# Meeting E66: a nanobody on a β-strand face

Let's begin with one glutamate. It sits on a β-strand of the target with hydrophobic neighbours, a lone negative charge beside greasy side chains. Any binder that lands here has to cover the grease and also answer the charge.

The target is the T9SS C-terminal target domain-containing protein from *Mariniphaga sediminis*. Domains of this family typically mark proteins for export through the type IX secretion system.

Target sequence: MVFFSSASQKIQMRANDQDGTMAVSLFSPGGQLVRQNTLRSTGRNGLVDIFCTRGLSPGLYLVAIEMEKEIQCSKIVIFK

The binder is a nanobody, a single antibody domain with three variable loops, CDR1 to CDR3.

Starting nanobody: DVQLVESGGGLVQPGGSLRLSCAASGDIRSFNALGWYRQAPGKQRELVATINSAGSTQYADSVKGRFTISRDNAKNTVYLQMNSLRPEDTAVYYCNALRLVSMSRLKRYWGQGTLVTVSS

The predicted pose of the binder on its target:
Amino acid sequence: MVFFSSASQKIQMRANDQDGTMAVSLFSPGGQLVRQNTLRSTGRNGLVDIFCTRGLSPGLYLVAIEMEKEIQCSKIVIFK
Amino acid sequence: DVQLVESGGGLVQPGGSLRLSCAASGDIRSFNALGWYRQAPGKQRELVATINSAGSTQYADSVKGRFTISRDNAKNTVYLQMNSLRPEDTAVYYCNALRLVSMSRLKRYWGQGTLVTVSS
């Protein structure tokens, strides 16, 4: 659902159903918060850009996506 | 279980200053990030400022240069110094903490909020 696109240097997700606010957080391998954003979901299917990865070192990161009723965490590998 | 209690809200004139405090029931060094959010009537809750465990801060563009987040680990308290306040800063301000429980689990804690009204 959440993935890294090396072609665009973006972390993206497939939006699926909810119109509402998402809080998204990106943590470094050491557990430091390095990016945070608030996005509005339109409830439409499609790809949503949640973070630009420019300026981030390659490695394993944690992406947390928070909606009203649930938190989803995904590990992603960023590379250049 | 962690509790966060905000204080310091109130009525202030435009151009004024206010300092918000957030007292935590646990050791704030255990959180990966601490922050302040705000919600104006009829608006969605928005990020105002964050401070991570390394002391690095981030601010919303609308408050940069006017607001300062800080933390006092000995007092388990997070502060938001708000200067040059504007009517559009009127909102309920919420303290927030993030803890990364594992590489696949995150917990977020919220305070009850403190109202800030900027009005002549």
């Amino acid at each position: 659902m959440v993935f890294f696109s090396s072609a665009s240097q973006k972390i993206q997700m497939r939006a699926n159903d909810q119109d509402g606010t998402m809080a998204v957080s990106l943590f470094s391998p050491g557990g430091q918060l390095v990016r945070q954003n608030t996005l509005r979901s339109t409830g439409r299917n499609g790809l949503v850009d949640i973070f630009c990865t420019r300026g981030l070192s390659p490695g394993l990161y944690l992406v947390a996506i928070e909606m009203e009723k649930e938190i989803q965490c995904s590990k992603i590998v960023i590379f250049k | 279980d962690v509790q966060l209690v905000e204080s310091g809200g109130g009525l202030v004139q435009p151009g004024g200053s206010l300092r918000l405090s957030c007292a935590a029931s646990g050791d704030i060094r255990s959180f990966n990030a601490l922050g302040w959010y705000r919600q104006a009537p009829g608006k969605q809750r928005e990020l105002v400022a964050t401070i991570n465990s390394a002391g690095s801060t981030q601010y919303a563009d609308s408050v940069k240069g006017r607001f300062t987040i800080s933390r006092d680990n000995a007092k388990n308290t997070v502060y938001l110094q708000m200067n040059s306040l504007r009517p559009e800063d009127t909102a309920v301000y919420y303290c927030n903490a993030l803890r990364l429980v594992s590489m696949s689990r995150l917990k977020r804690y919220w305070g009850q909020g403190t109202l800030v009204t900027v009005s002549s």

Numbers run sequentially along each chain, so they are not standard antibody numbering. Nothing here is measured: the structures are computed, and the effect of each mutation is inferred from how a structure prediction model rates the interface.

Our glutamate is E66. In the starting model, the binder's R108 in CDR3 forms a salt bridge with it. Next door, L106 covers the target's F27, A64 and I71, and L100 covers L62. Across the site, CDR1 and CDR2 work along the target loop around G31, Q32 and L33: N32 bonds to G31's backbone, N52 to L33's backbone, and S53 to Q32. This is our first running best.

## Design 1: S53R, L100F, R108Y

Once S53R, L100F and R108Y are in the sequence, affinity is predicted to be lower. The starting design remains the running best. Before the change, S53 hydrogen-bonds to the target's Q32, L100 covers L62, and R108 pairs with E66. None of the three replacements settles into a reliable position. Tyrosine carries no positive charge for E66, which may contribute, but the three effects can't be separated.

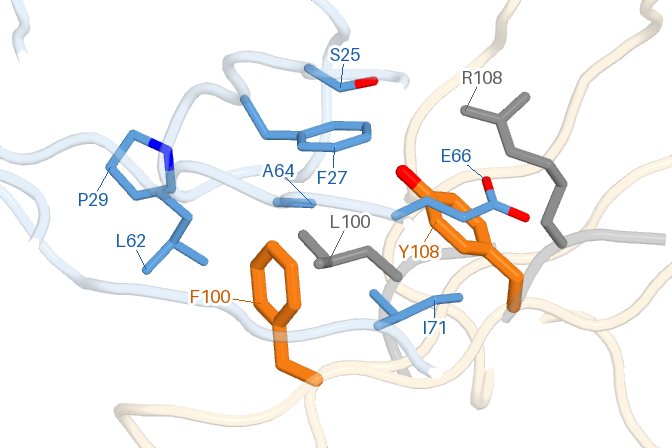
Close-up of R108Y and L100F, old side chains gray and new ones orange, with target residues including E66 and L62 in blue. Each close-up shows one of several predicted models, with close polar atoms joined by dashes; the description keeps to bonds found in a majority of the models.

## Design 2: A33P, L98D, R105P

The A33P, L98D and R105P change is predicted to hurt binding, so the starting design stays in front. A33 in CDR1 rests against the target's L33. In CDR3, L98 lies lightly against S25, F27 and Q36, and R105 just reaches C73. The model can't place the new side chains with confidence. One likely problem is D98, which brings a negative charge close to hydrophobic F27.

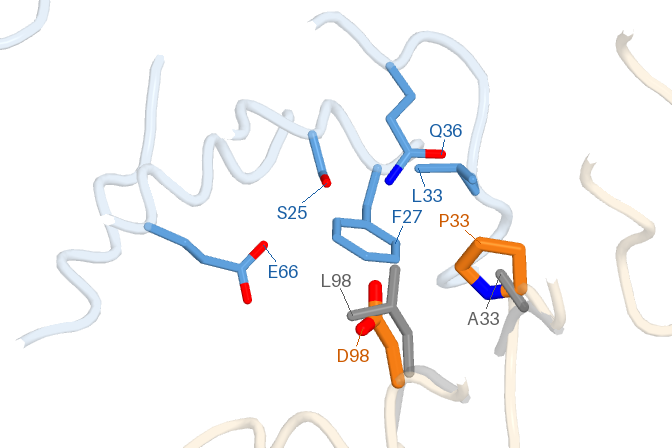
Close-up of L98D and A33P, laid onto the earlier design's pose, near target residues F27, L33 and Q36.

## Design 3: M103Y

Grafting M103Y onto the running best is predicted to leave its grip on the target about unchanged, and the starting design is kept. M103, in CDR3, covers the target's K75. Y103 has no dependable pose, so the contacts can't tell us why the swap costs so little. Both side chains are large, and perhaps either can shield that part of the surface.

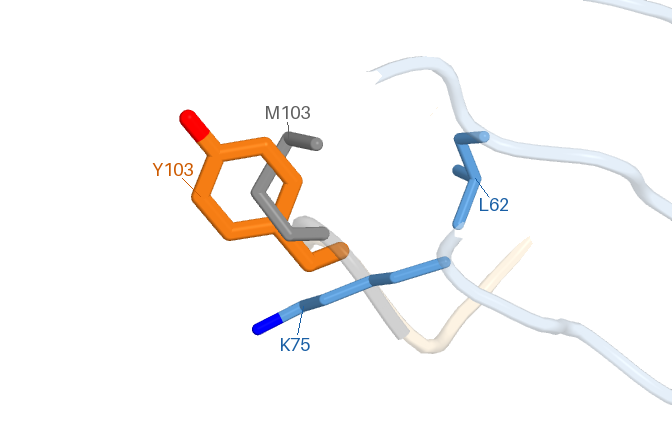
Close-up of M103Y near target residues L62 and K75.

## Design 4: S53V, A54P, L100F

The effect of S53V, A54P and L100F on binding, judged against the running best, is a predicted reduction. The starting design carries on. Two of these positions are in CDR2, where S53 hydrogen-bonds to the target's Q32 and A54 only brushes it. The third, L100, covers L62. The new side chains have no clear placement. Valine's side chain can't hydrogen-bond to Q32, a plausible part of the loss, though no single mutation is isolated.

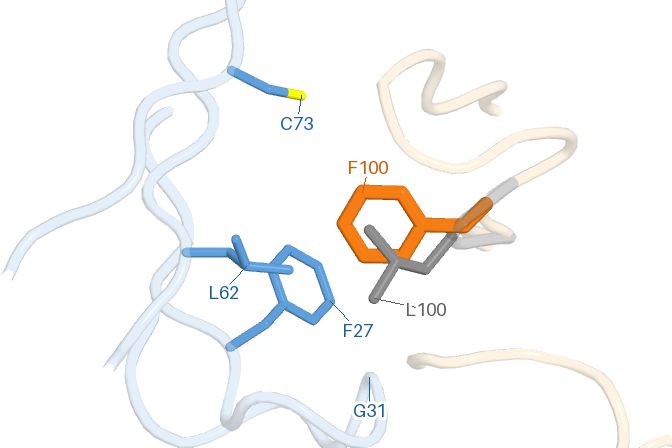
Close-up of L100F near target residues F27, G31, L62 and C73.

## Design 5: L98F, M103I, R108N

The thing to know about L98F, M103I and R108N is that together they are predicted to weaken the interaction with the target. We keep the starting design. L98 has only light contacts with S25, F27 and Q36, M103 covers K75, and R108 holds E66. All three replacements are modelled without a trustworthy pose. Asparagine is neutral, so the salt bridge to E66 can't form. That may outweigh whatever F98 offers, but this set can't show it.

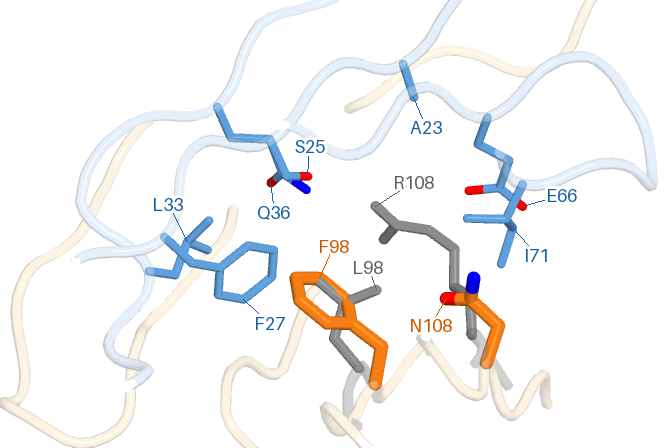
Close-up of L98F and R108N, with target residues including F27, L33 and E66.

## Design 6: L100T

Once L100T is in the sequence, affinity is predicted to be lower, and the starting design remains the running best. This is a single mutation, so the effect belongs to position 100. L100 covers the target's L62, whereas T100 has no well-defined position. Threonine is smaller and more polar, so it probably offers L62 less hydrophobic cover.

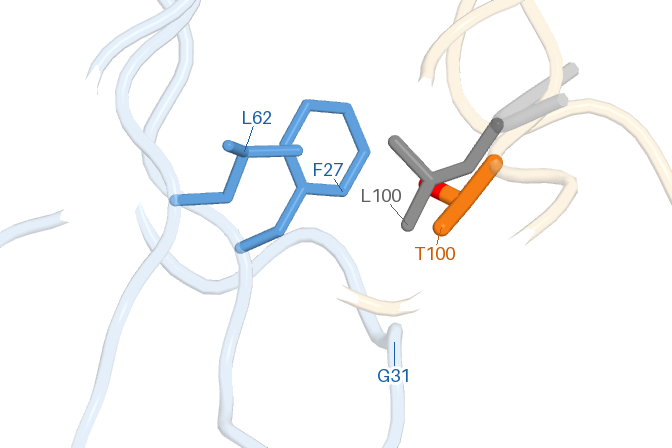
Close-up of L100T near target residues F27, G31 and L62.

## Design 7: A54L, L106I, R108I

The A54L, L106I and R108I change is predicted to hurt binding, and the starting design holds its place. A54 just touches Q32. L106 is buried against F27, A64, E66 and I71, with R108 bridging to E66 beside it. The model is unsure where any of the new side chains go. Isoleucine at 108 is uncharged and can't pair with E66, a reasonable suspect among three.

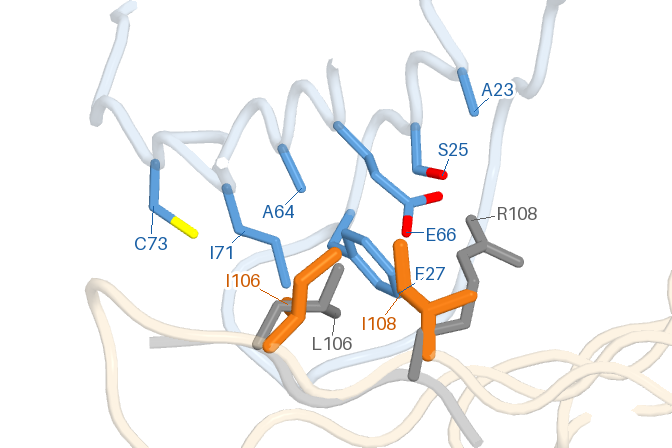
Close-up of L106I and R108I, with target residues including F27, A64, E66 and I71.

## Design 8: N52I, L100Y, R105S

Grafting N52I, L100Y and R105S onto the running best is predicted to loosen its grip on the target. The starting design stays. In CDR2, the side chain of N52 hydrogen-bonds to the backbone of the target's L33. In CDR3, L100 covers L62 and R105 just reaches C73. No replacement has a firm pose. Isoleucine's side chain can't make N52's hydrogen bond, which may be part of the cost.

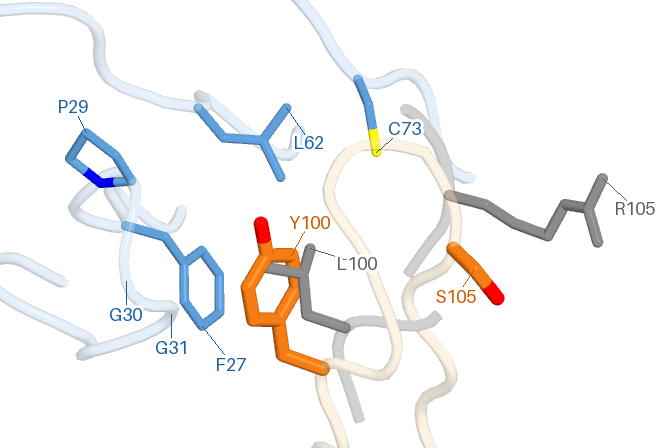
Close-up of L100Y and R105S, with target residues including G31, L62 and C73.

## Design 9: T50A

The effect of T50A on binding, judged against the running best, is predicted to be about neutral, so the starting design is retained. T50, in CDR2, makes only slight contact with the target's Q36. A50 isn't placed confidently, but the likely reading is simple: there is little contact here to lose.

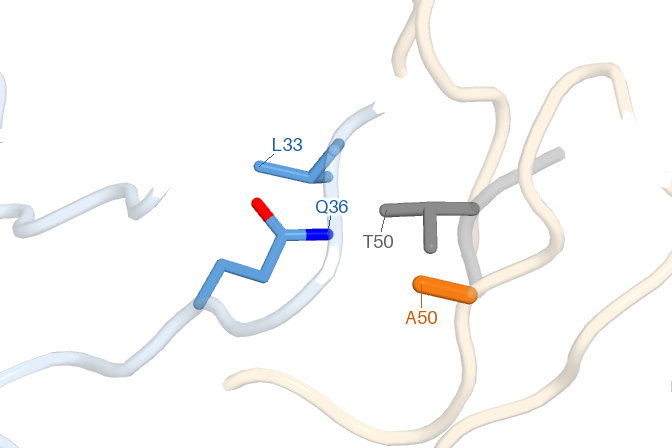
Close-up of T50A near target residues L33 and Q36.

## Design 10: R108K

The thing to know about R108K is that it is predicted to leave the interaction with the target about as it was. The starting design still leads. This time the new side chain is visible: K108 keeps the salt bridge with E66 and also lies against E66 and I71, while L106 gives up its contact with E66. Lysine keeps the positive charge, which probably explains the even result.

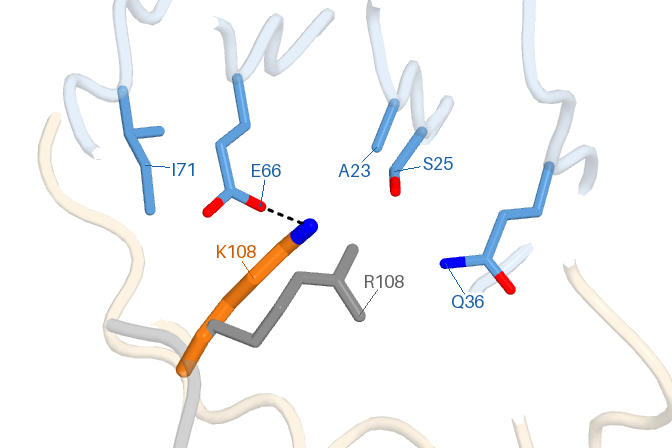
Close-up of R108K, with target residues including E66 and I71.

## Design 11: A54N, L100T, S102N

Once A54N, L100T and S102N are in the sequence, affinity is predicted to be higher, and this design becomes the running best. N54 now covers the target's Q32 and hydrogen-bonds to it through its own backbone. T100 touches F27 as well as L62, and N102 grazes K75. Nearby, T50 gains L33 and N52 gains Q32. L100T alone is predicted to lower affinity, so the gain depends on its partners or on the combination. We can't say which.

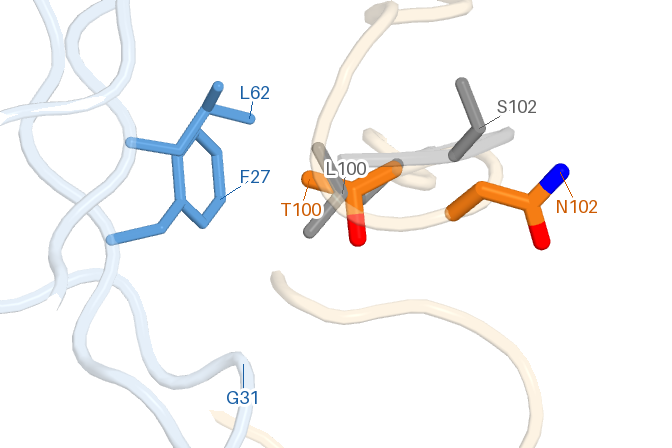
Close-up of L100T and S102N near target residues F27, G31 and L62.

## Design 12: N32V, N54Q, L106F

The N32V, N54Q and L106F change is predicted to hurt binding badly. Design 11 stays the running best. There, N32 touches F27 and G31 and bonds to G31's backbone, N54 holds Q32, and L106 covers F27, A64 and E66. The replacements have no reliable positions. Phenylalanine is bulkier than leucine and may fit poorly at 106, but the blame can't be divided.

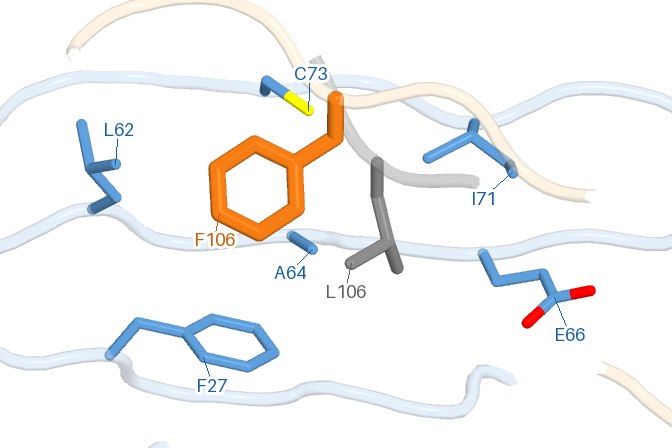
Close-up of L106F, with target residues including F27, A64, E66 and I71.

## Design 13: R108G

Grafting R108G onto the running best is predicted to loosen its grip on the target by a large margin, so design 11 is kept. Only one residue changes. R108 has its salt bridge with E66; glycine has no side chain to replace it. The simplest inference is that E66 loses its charged partner.

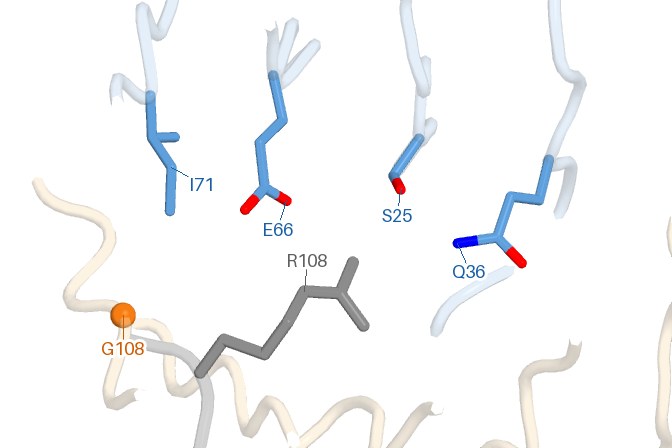
Close-up of R108G, with target residues including E66 and I71.

## Design 14: N32G, L98F, R105V

The effect of N32G, L98F and R105V on binding, judged against the running best, is a predicted reduction. Design 11 remains. N32 contacts F27 and G31, L98 covers F27, and R105 barely meets C73. None of the new residues is placed with confidence, and the contacts don't reveal which mutation does the damage.

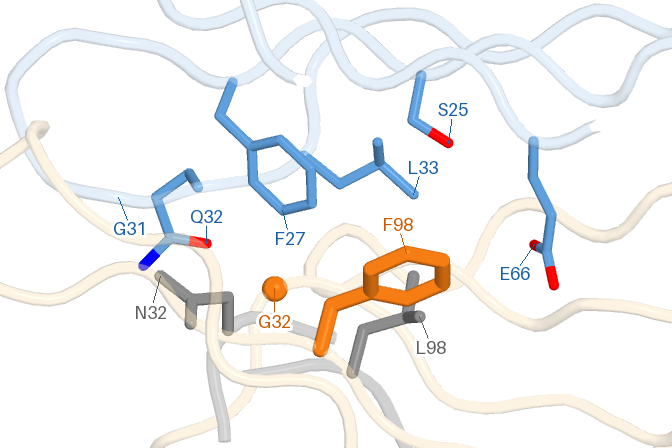
Close-up of N32G and L98F, with target residues including F27, G31 and L33.

## Design 15: N32Y, T50L, Q58K

The thing to know about N32Y, T50L and Q58K is that the set is predicted to weaken the interaction with the target severely. Design 11 continues. N32 sits at F27 and G31, T50 against L33, and Q58, late in CDR2, lightly beside R35 and Q36. The new poses are all uncertain. K58 would put a positive charge near the target's R35, a likely source of repulsion, though only one of three changes.

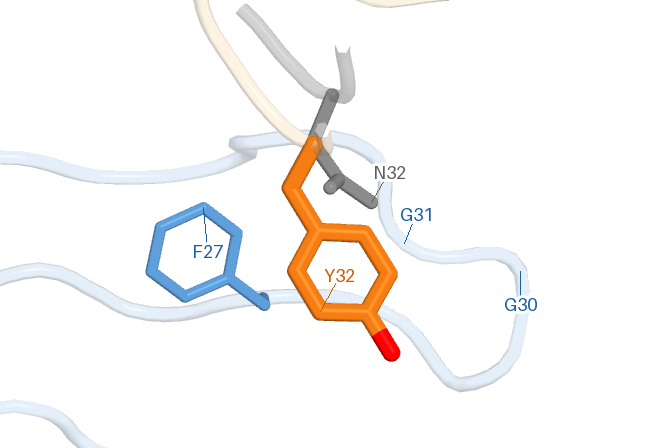
Close-up of N32Y near target residues F27, G30 and G31.

## Design 16: Q58M

Once Q58M is in the sequence, affinity is predicted to be higher, and we have a new running best. Q58 only skims R35 and Q36. M58 lies across L33, V34 and R35. Methionine is long and hydrophobic, so it probably covers this edge better than polar glutamine. As a single mutation, it earns the credit itself.

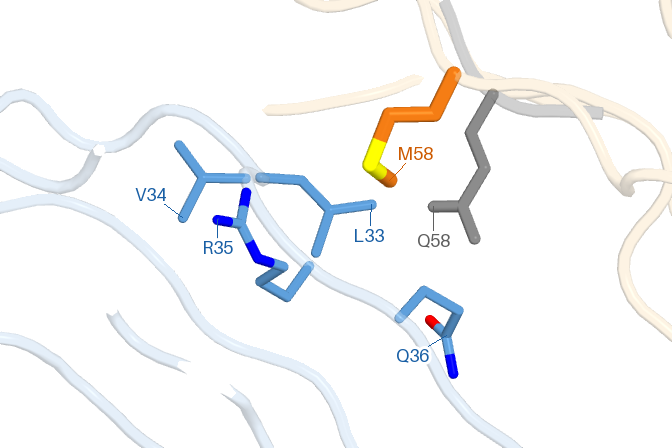
Close-up of Q58M near target residues L33, V34, R35 and Q36.

## Design 17: T50K, S53R, L98T

The T50K, S53R and L98T change is predicted to hurt binding badly, leaving design 16 as the running best. T50 rests on L33, S53 lightly on Q32, and L98 on F27. Their replacements have no settled poses. Threonine at 98 is smaller and more polar, so it probably covers F27 less well, but the set doesn't isolate it.

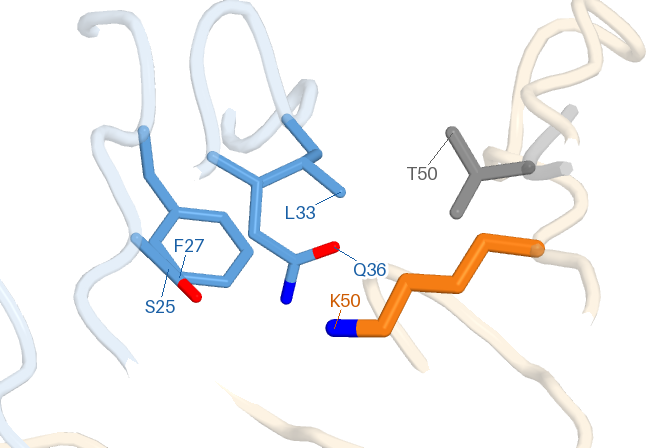
Close-up of T50K near target residues S25, F27, L33 and Q36.

## Design 18: N32G, A33G, L98F

Grafting N32G, A33G and L98F onto the running best is predicted to improve its grip on the target by a large margin, and this design takes over. CDR1 gives up contacts: G32 only grazes G31 and Q32, and G33 has no steady partner. F98, however, covers both F27 and L33, M103 reaches P29 and L60, and S53 hydrogen-bonds to Q32. A large aromatic ring over two hydrophobic residues is a plausible reason. Design 14 also carried N32G and L98F, but with R105V and without M58 or G33, so the pair isn't sufficient in every setting.

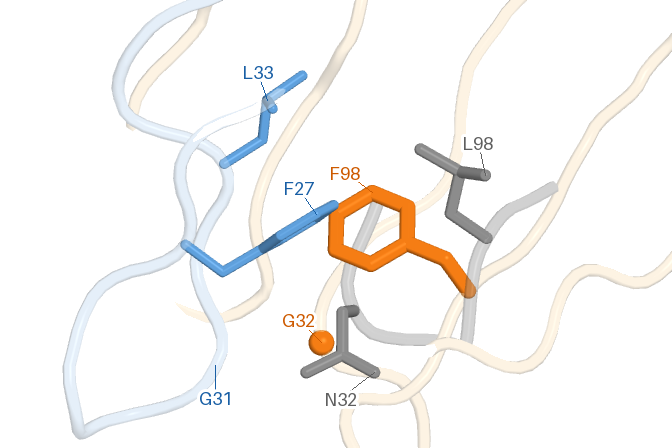
Close-up of L98F and N32G near target residues F27, G31 and L33.

## Design 19: R108H

The effect of R108H on binding, judged against the running best, is a large predicted reduction, so design 18 stands. H108 still touches E66 and hydrogen-bonds to it, but the salt bridge is gone. Histidine is mostly neutral at neutral pH, which probably makes it a weaker partner for E66. New hydrogen bonds from G32, T50 and S53 don't make up the difference.

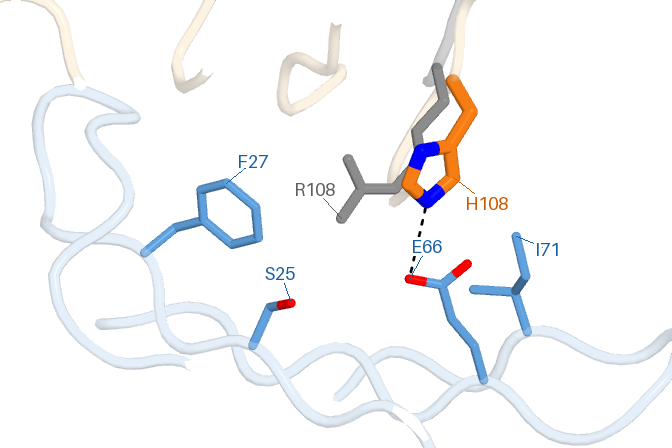
Close-up of R108H near target residues S25, F27, E66 and I71.

## The design we end with

The overall best is design 18. It differs from the start by N32G, A33G, A54N, Q58M, L98F, L100T and S102N, and its predicted affinity is far higher. The modelled interface is moderately confident.

Final nanobody: DVQLVESGGGLVQPGGSLRLSCAASGDIRSFGGLGWYRQAPGKQRELVATINSNGSTMYADSVKGRFTISRDNAKNTVYLQMNSLRPEDTAVYYCNAFRTVNMSRLKRYWGQGTLVTVSS

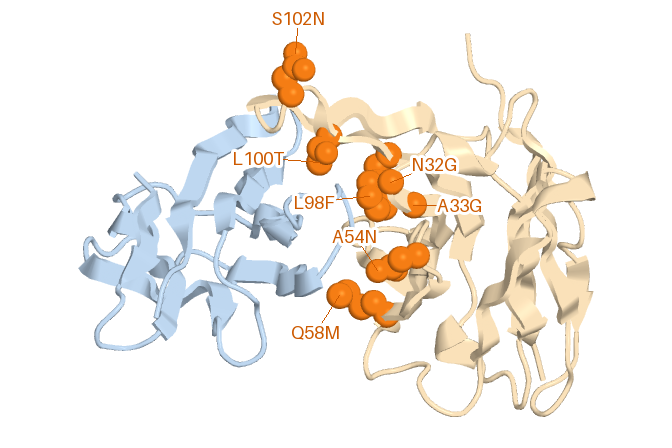
The whole final complex, target pale blue and binder pale orange, with side chains that differ from the start as orange spheres.

## What this target wants from a binder

For E66, the predictions favor a long, positively charged side chain at binder position 108. Lysine roughly matches arginine, while glycine and histidine, each tested alone, cost a great deal. Avoid neutral residues there.

For the hydrophobic patch around F27, they favor leucine at 106; isoleucine and phenylalanine appear only in losing sets, so that lesson is tentative. Phenylalanine at 98 covers F27 and L33 in the best design, but it also appears in two weaker sets, so its value depends on context. So does that of threonine at 100, which loses alone and wins in company.

Along the edge at L33, V34 and R35, methionine at 58 is the clearest single gain. Lysine there is best avoided, though it was only tried alongside other changes.

Around the Q32 loop, small polar residues serve CDR2 well: N52, S53 and N54 all contact it in the final model. Bulky or hydrophobic replacements at these positions appear only in losing sets. CDR1 can apparently be pared back to glycine at 32 and 33, provided the rest of the interface compensates.